Reshaping a nanobody against a bacterial virulence factor domain

The starting design is a 122-residue nanobody that meets its target, a bacterial virulence factor domain-containing protein, with all three CDR loops and part of its framework. Every structure and outcome here is computed, and none of these binders has been made or tested.

Starting nanobody: QVQLQESGGGLVQAGGSLRLSCAASGSILSIDYMGWYRQAPGKEREFVATIRNPRLAFYADSVKGRFTISRDNAKNTVYLQMNSLKPEDTAVYYCAVIPPGALSGRVLEVYWGQGTQVTVSS

Target: MTSRQGRSRNRRSRSELVVIYWRDIPAQVTARFGEEKMAVTLHRRFQAAIDRAAMVAGKKTYDEYISEWRRTSRPCQGNVEEEARRAAARLEQEYPSDRVRAIASNGGFEESASEEGTS

Numbering runs sequentially along each chain, not by an antibody scheme, and all edits are in the binder. Binder Phe47, Thr50, Phe58 and Leu103 gather around target Tyr62, while binder Tyr33 hydrogen-bonds to target Tyr65. Binder Arg52 forms a salt bridge with target Asp51, and CDR3 reaches Ile20 and Trp69 on the target's strands.

What happens with p.Leu29Asp and p.Ser30Asn in CDR1, plus p.Leu56Ile and p.Ala57His in CDR2?

Prediction: The variant scores below the starting design. Binder Leu56 originally rests against target Ala54, while the other three positions make only glancing contacts. The variant cannot be placed reliably, so the cause stays open.

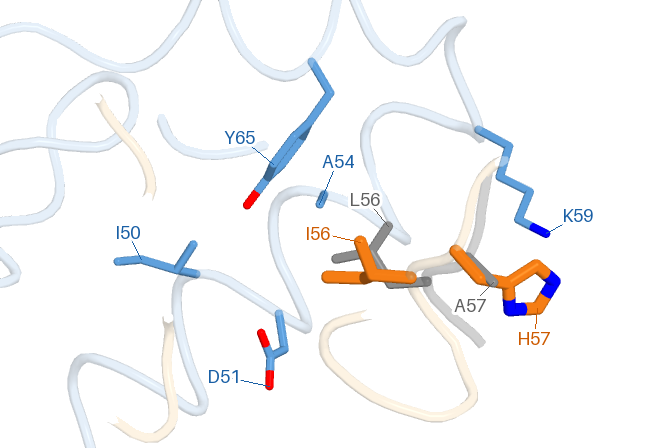
Edits p.Leu56Ile and p.Ala57His are overlaid on the earlier pose near target Ala54 and Lys59, with old side chains gray, new ones orange and target residues blue. The close-ups each come from a single predicted structure, whose polar contacts are dashed; a bond that most other predictions lack is treated as absent in the text.

How about p.Leu29Tyr, p.Tyr33Val, p.Ala57Glu and p.Phe58Gln?

Prediction: These are expected to hurt. They remove two binder rings that touch target Tyr65, which may explain why no dependable pose emerges.

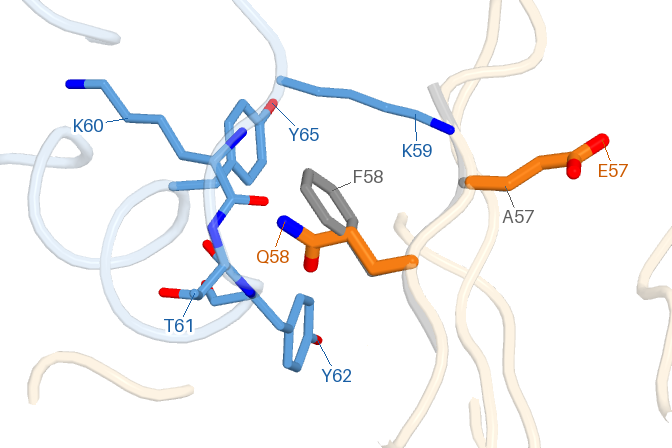
Edits p.Phe58Gln and p.Ala57Glu are overlaid on the earlier pose near target Lys59, Tyr62 and Tyr65.

What do p.Phe58Leu, p.Val107Asp and p.Leu108Ile do together?

Prediction: They are expected to reduce affinity. The binder loses its ring beside target Tyr62 and gains a charge where valine met target Ile20. Either could disturb nonpolar packing, and the new pose is uncertain.

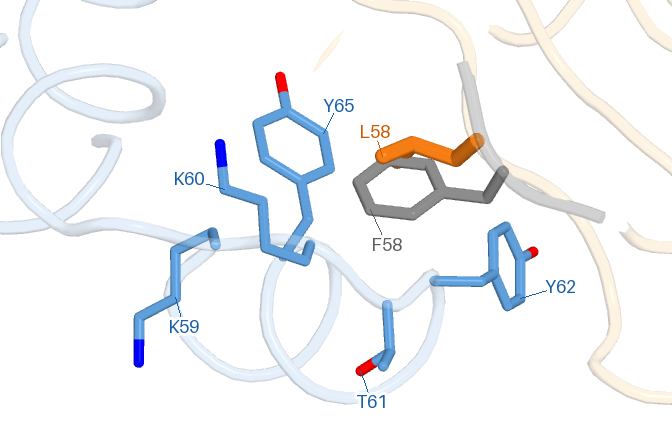
Edit p.Phe58Leu appears with target Lys60, Tyr62 and Tyr65.

What about p.Leu103Asp alone, in CDR3?

Prediction: It scores level with the running best. Leucine touches target Tyr62 and Ile66, and aspartate keeps only Ile66, so that tyrosine contact seems dispensable.

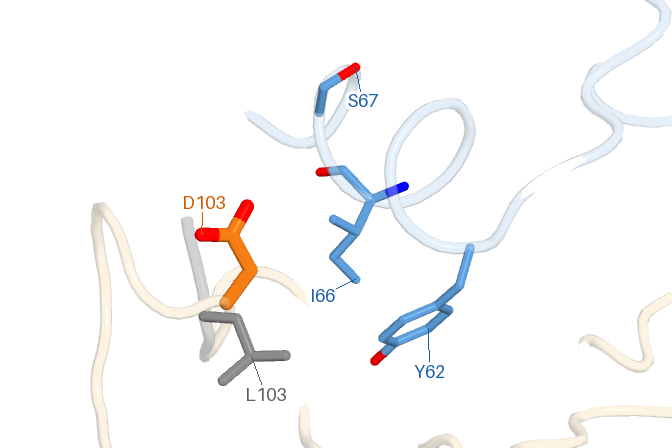
Edit p.Leu103Asp appears with target Tyr62 and Ile66.

How does p.Pro100Lys fare in the same loop?

Prediction: It is expected to hurt. Proline lies against target Trp69, and with lysine the binder has no clear placement. A flexible, charged residue probably sacrifices both that compact contact and proline's restraint on the loop.

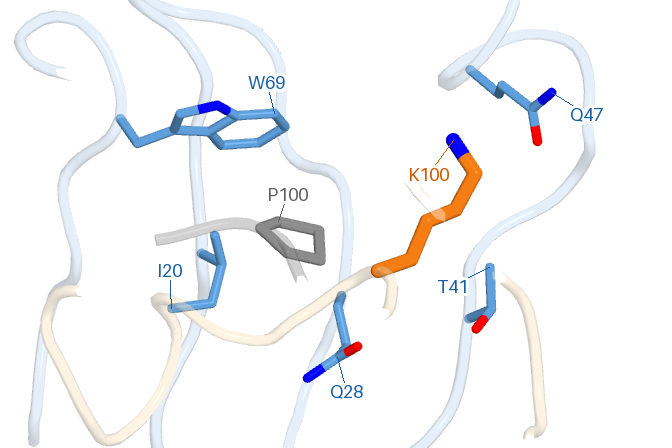
Edit p.Pro100Lys is overlaid on the earlier pose near target Ile20 and Trp69.

What follows from p.Leu29Phe, p.Ile31Arg and p.Ser104Arg?

Prediction: Affinity is expected to fall. Binder Ile31 originally meets target Gln47, and binder Ser104 grazes target Ile66 and Trp69. Long, charged arginines may fit poorly there, though no reliable pose confirms it.

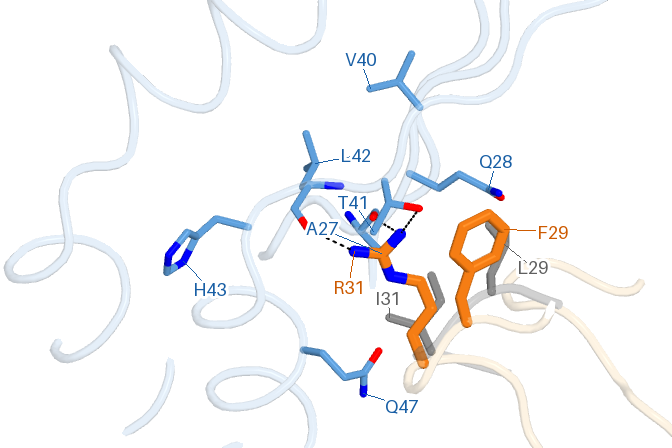
Edits p.Ile31Arg and p.Leu29Phe appear with target Thr41 and Gln47.

What does one added hydroxyl, p.Phe58Tyr, do?

Prediction: The variant scores below the running best. Phenylalanine fits against target Lys60, Thr61, Tyr62 and Tyr65, whereas tyrosine leaves the pose unresolved. This isolated edit suggests the site lacks room or a partner for the hydroxyl.

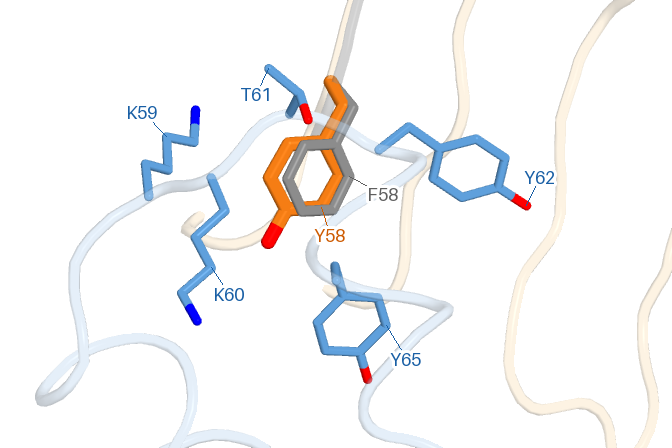
Edit p.Phe58Tyr is overlaid on the earlier pose near target Lys60, Thr61, Tyr62 and Tyr65.

Where do p.Ile31Leu, p.Arg52Thr, p.Pro99Arg and p.Leu108Phe lead?

Prediction: They are expected to enhance affinity, and this variant becomes the running best. The pose shifts. Binder Leu31 keeps target Gln47 and adds Ala27, while binder Thr52 trades the salt bridge for a hydrogen bond to target Asp51 and touches Tyr65. Binder Phe108, where leucine only skimmed target Gln28, now covers target Ile66 and Trp69, a nonpolar surface suited to a ring. Binder Arg99 makes no lasting contact.

Elsewhere, binder Tyr33 gains a hydrogen bond to target Trp69 and binder Pro54 meets target Asp51, while binder Arg55 leaves target Met55. No single edit can take the credit.

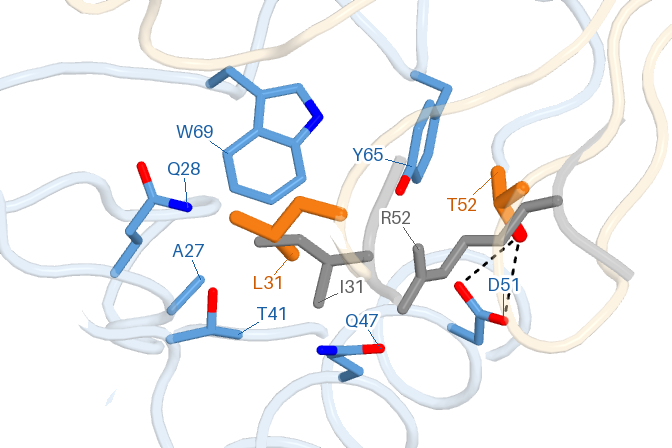
Edits p.Ile31Leu and p.Arg52Thr appear with target Ala27, Gln47, Asp51 and Tyr65.

What comes of p.Leu31Ile, p.Thr50Arg, p.Gly105Tyr and p.Val107Met?

Prediction: This scores far below the running best. No trustworthy pose remains. Replacing the small threonine against target Tyr62 with arginine may crowd the interface, although the other edits could contribute.

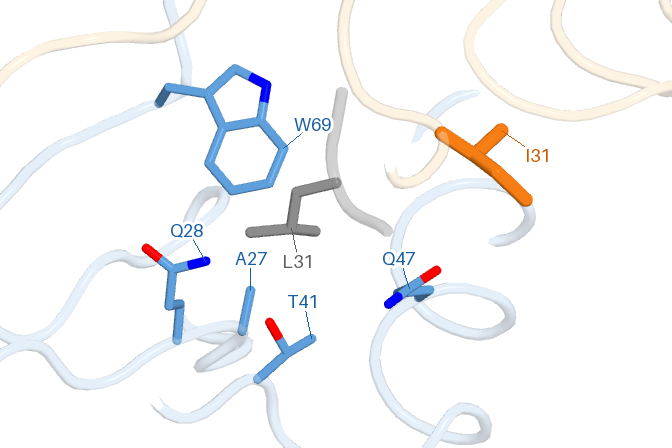
Edit p.Leu31Ile is overlaid on the earlier pose near target Ala27 and Gln47.

And p.Gly105Gln by itself?

Prediction: Little change is expected. Glycine brushes target Arg71 and glutamine finds no steady partner, so the side chain seems to add nothing. Glycine stays.

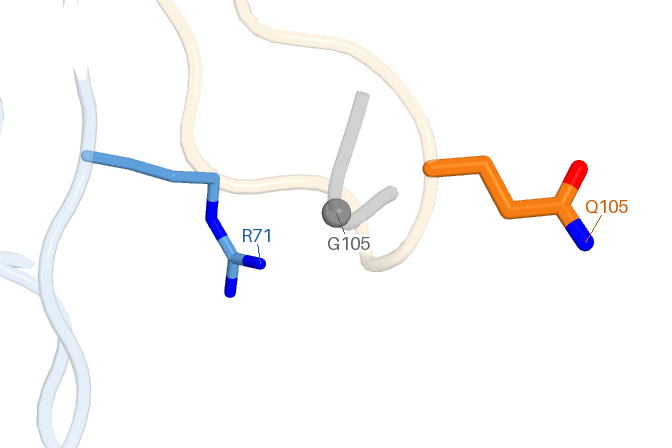
Edit p.Gly105Gln appears with target Arg71.

How do p.Leu29Asn, p.Tyr33Trp, p.Thr52Arg and p.Phe58Met compare?

Prediction: They are expected to reduce affinity sharply. The binder gives up the tyrosine that hydrogen-bonds to target Tyr65 and Trp69, along with the phenylalanine beside target Tyr62. Disturbing both may be why the variant has no convincing placement.

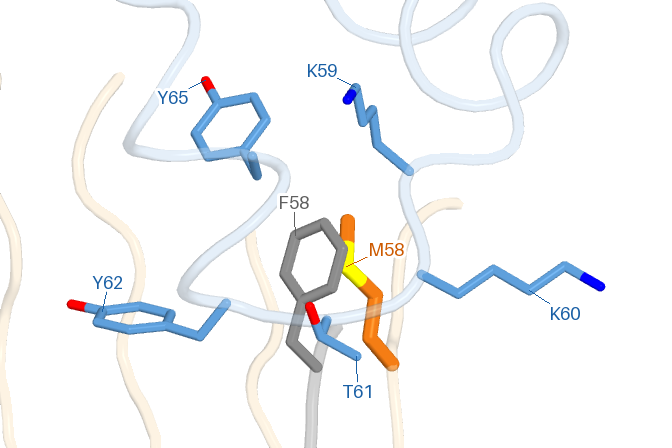
Edit p.Phe58Met appears with target Lys60, Tyr62 and Tyr65.

What if CDR2 takes p.Thr52Arg, p.Pro54Ser and p.Leu56Phe?

Prediction: The result is about even, and the running best stands. Arginine restores the salt bridge to target Asp51 and hydrogen-bonds to the backbone of target Gln47, but serine loses proline's contact with that aspartate. Binder Phe56 exchanges target Met55 for Ala54, and binder Phe58 loses target Lys60. Gains and losses plausibly cancel.

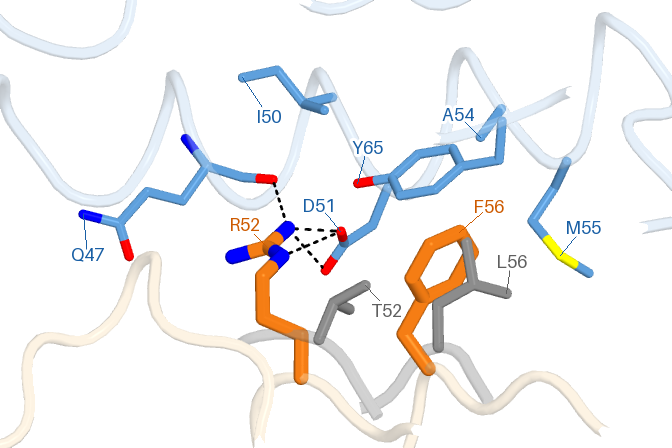
Edits p.Leu56Phe and p.Thr52Arg appear with target Gln47, Asp51 and Ala54.

What should we expect from p.Thr52Val, p.Ile98Glu and p.Gly105Leu?

Prediction: Expected affinity is essentially unchanged, so none is kept. Valine still touches target Tyr65 but lacks the hydroxyl to bond with target Asp51. Glutamate may compensate through a new hydrogen bond to target Tyr62, while leucine only grazes the target's strands.

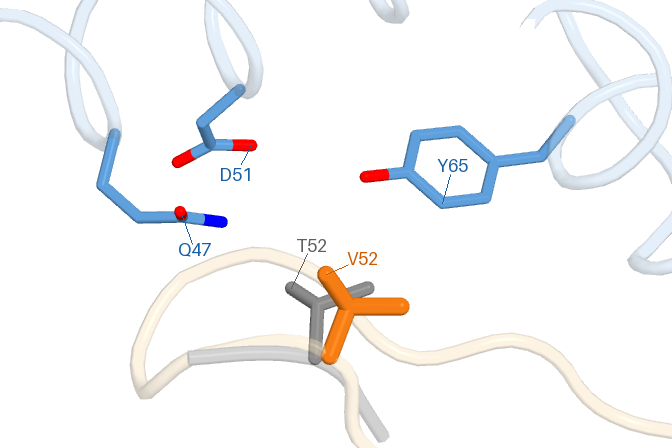
Edit p.Thr52Val appears with target Asp51 and Tyr65.

What does one more carbon, p.Val107Leu, do in CDR3?

Prediction: It is expected to help, and is carried forward. In the shifted pose valine has no stable contact, whereas leucine lies along target Trp69, Arg70 and Arg71. Its extra reach probably seats the loop on that strand. Binder Leu103 also gains target Glu16 and Arg32, and binder Leu31 gains target Trp69.

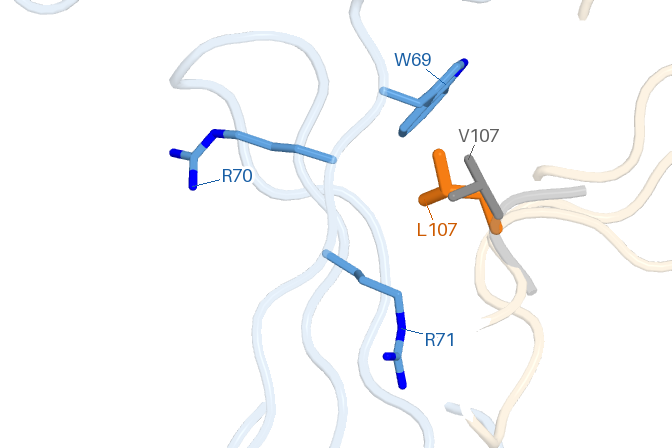
Edit p.Val107Leu appears with target Trp69, Arg70 and Arg71.

How does a variant with p.Tyr33Trp, p.Leu103Gly and p.Gly105Met do?

Prediction: It scores below the running best. Tryptophan still touches target Tyr65 and Trp69 but loses tyrosine's hydrogen bonds. Glycine gives up leucine's packing against target Glu16, Thr30, Arg32 and Lys37, and methionine finds no partner. Hydrogen bonds to target Gln47 and Glu16 also disappear, suggesting that both loops loosen.

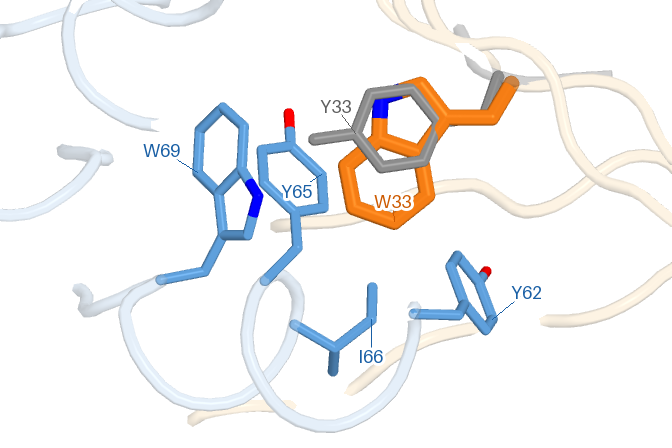
Edit p.Tyr33Trp appears with target Tyr62, Tyr65 and Trp69.

What about p.Gly101Asp, p.Leu103Phe and p.Ser104Ala?

Prediction: Together they are expected to enhance affinity, and all join the running best. Aspartate forms a salt bridge with target Lys37. Phenylalanine keeps leucine's partners and adds target Val18, as a broad ring can on a sheet. Alanine loses serine's hydrogen bonds to target Glu16 and Arg32 but makes a backbone bond to target Arg71. Farther away, binder Leu56 gains a backbone bond to target Asp51.

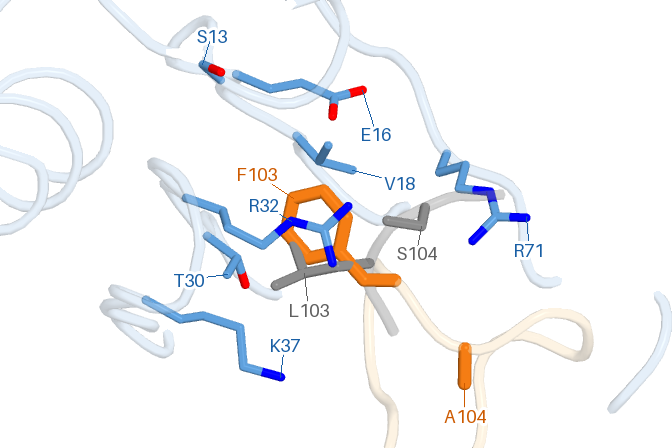
Edits p.Leu103Phe and p.Ser104Ala appear with target Glu16, Val18, Arg32 and Arg71.

Which way do p.Tyr33Leu, p.Arg106Asp and p.Val110Tyr move the design?

Prediction: The variant scores above the running best and replaces it. Binder Tyr110 reaches target Tyr62 with a hydrogen bond where valine had no steady contact. Yet binder Leu33 surrenders tyrosine's hydrogen bonds and most of its packing, and neither residue at position 106 engages the target. The contacts do not fully explain the gain.

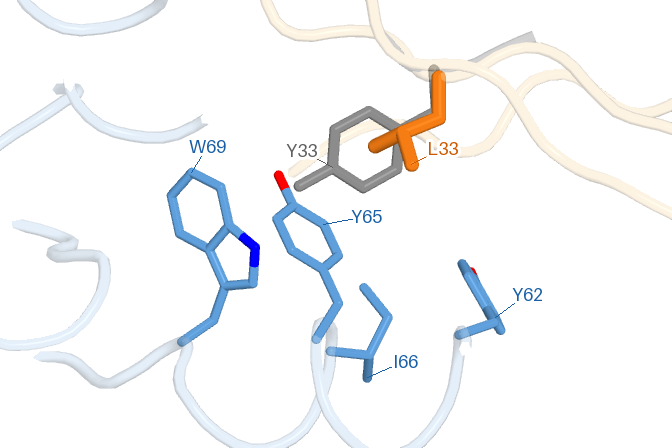
Edit p.Tyr33Leu appears with target Tyr62, Tyr65 and Trp69.

What is the effect of p.Ile98Trp, p.Leu107Ile and p.Tyr110Arg?

Prediction: They are expected to hurt. Tryptophan gains a hydrogen bond to target Tyr62, arginine preserves the one tyrosine made, and isoleucine keeps leucine's partners while adding target Ile20. These richer contacts leave the decline unexplained.

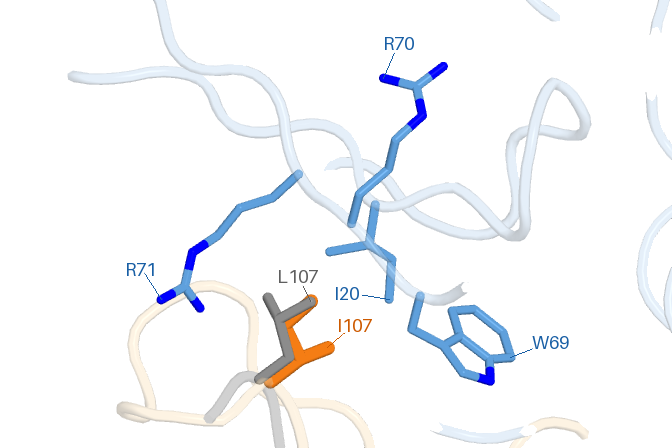
Edit p.Leu107Ile appears with target Ile20, Trp69, Arg70 and Arg71.

The best design overall carries p.Ile31Leu, p.Tyr33Leu, p.Arg52Thr, p.Pro99Arg, p.Gly101Asp, p.Leu103Phe, p.Ser104Ala, p.Arg106Asp, p.Val107Leu, p.Leu108Phe and p.Val110Tyr. It scores far above the start, with a confidently predicted interface.

Final nanobody: QVQLQESGGGLVQAGGSLRLSCAASGSILSLDLMGWYRQAPGKEREFVATITNPRLAFYADSVKGRFTISRDNAKNTVYLQMNSLKPEDTAVYYCAVIRPDAFAGDLFEYYWGQGTQVTVSS

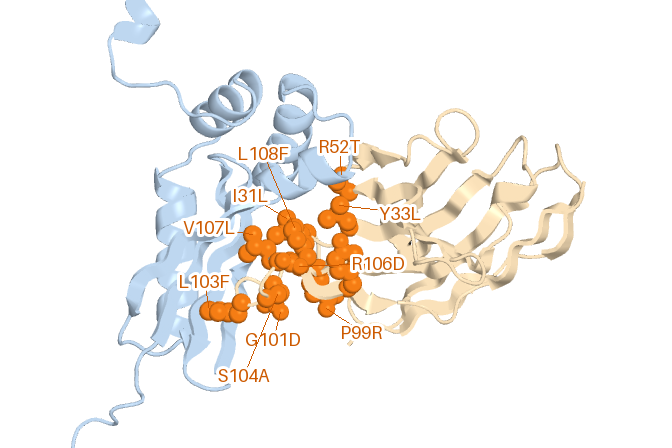
The final complex shows the target in pale blue and the binder in pale orange, with side chains that differ from the start as orange spheres.

So what does this target want? Around target Tyr62 and Tyr65, the predictions favor keeping binder Phe47, a small Thr50 and the plain ring of Phe58, with a hydrogen-bonding tyrosine at 110. Binder Leu31 covers target Ala27 and Gln47, while target Asp51 accepts threonine or arginine at binder position 52.

In CDR3, they favor hydrophobic side chains with reach: Leu107 along the target's Trp69 to Arg71 strand, phenylalanine at 108 over target Ile66 and Trp69, and another at 103 across the sheet. An acid at 101 pairs with target Lys37, and small residues at 102, 104 and 105 make backbone bonds to target Arg71. Only the gain from binder Leu107 is isolated. The predictions argue most directly against replacing binder Phe58 or putting lysine at 100, and more tentatively against arginine at 50, tryptophan at 33 and glycine at 103.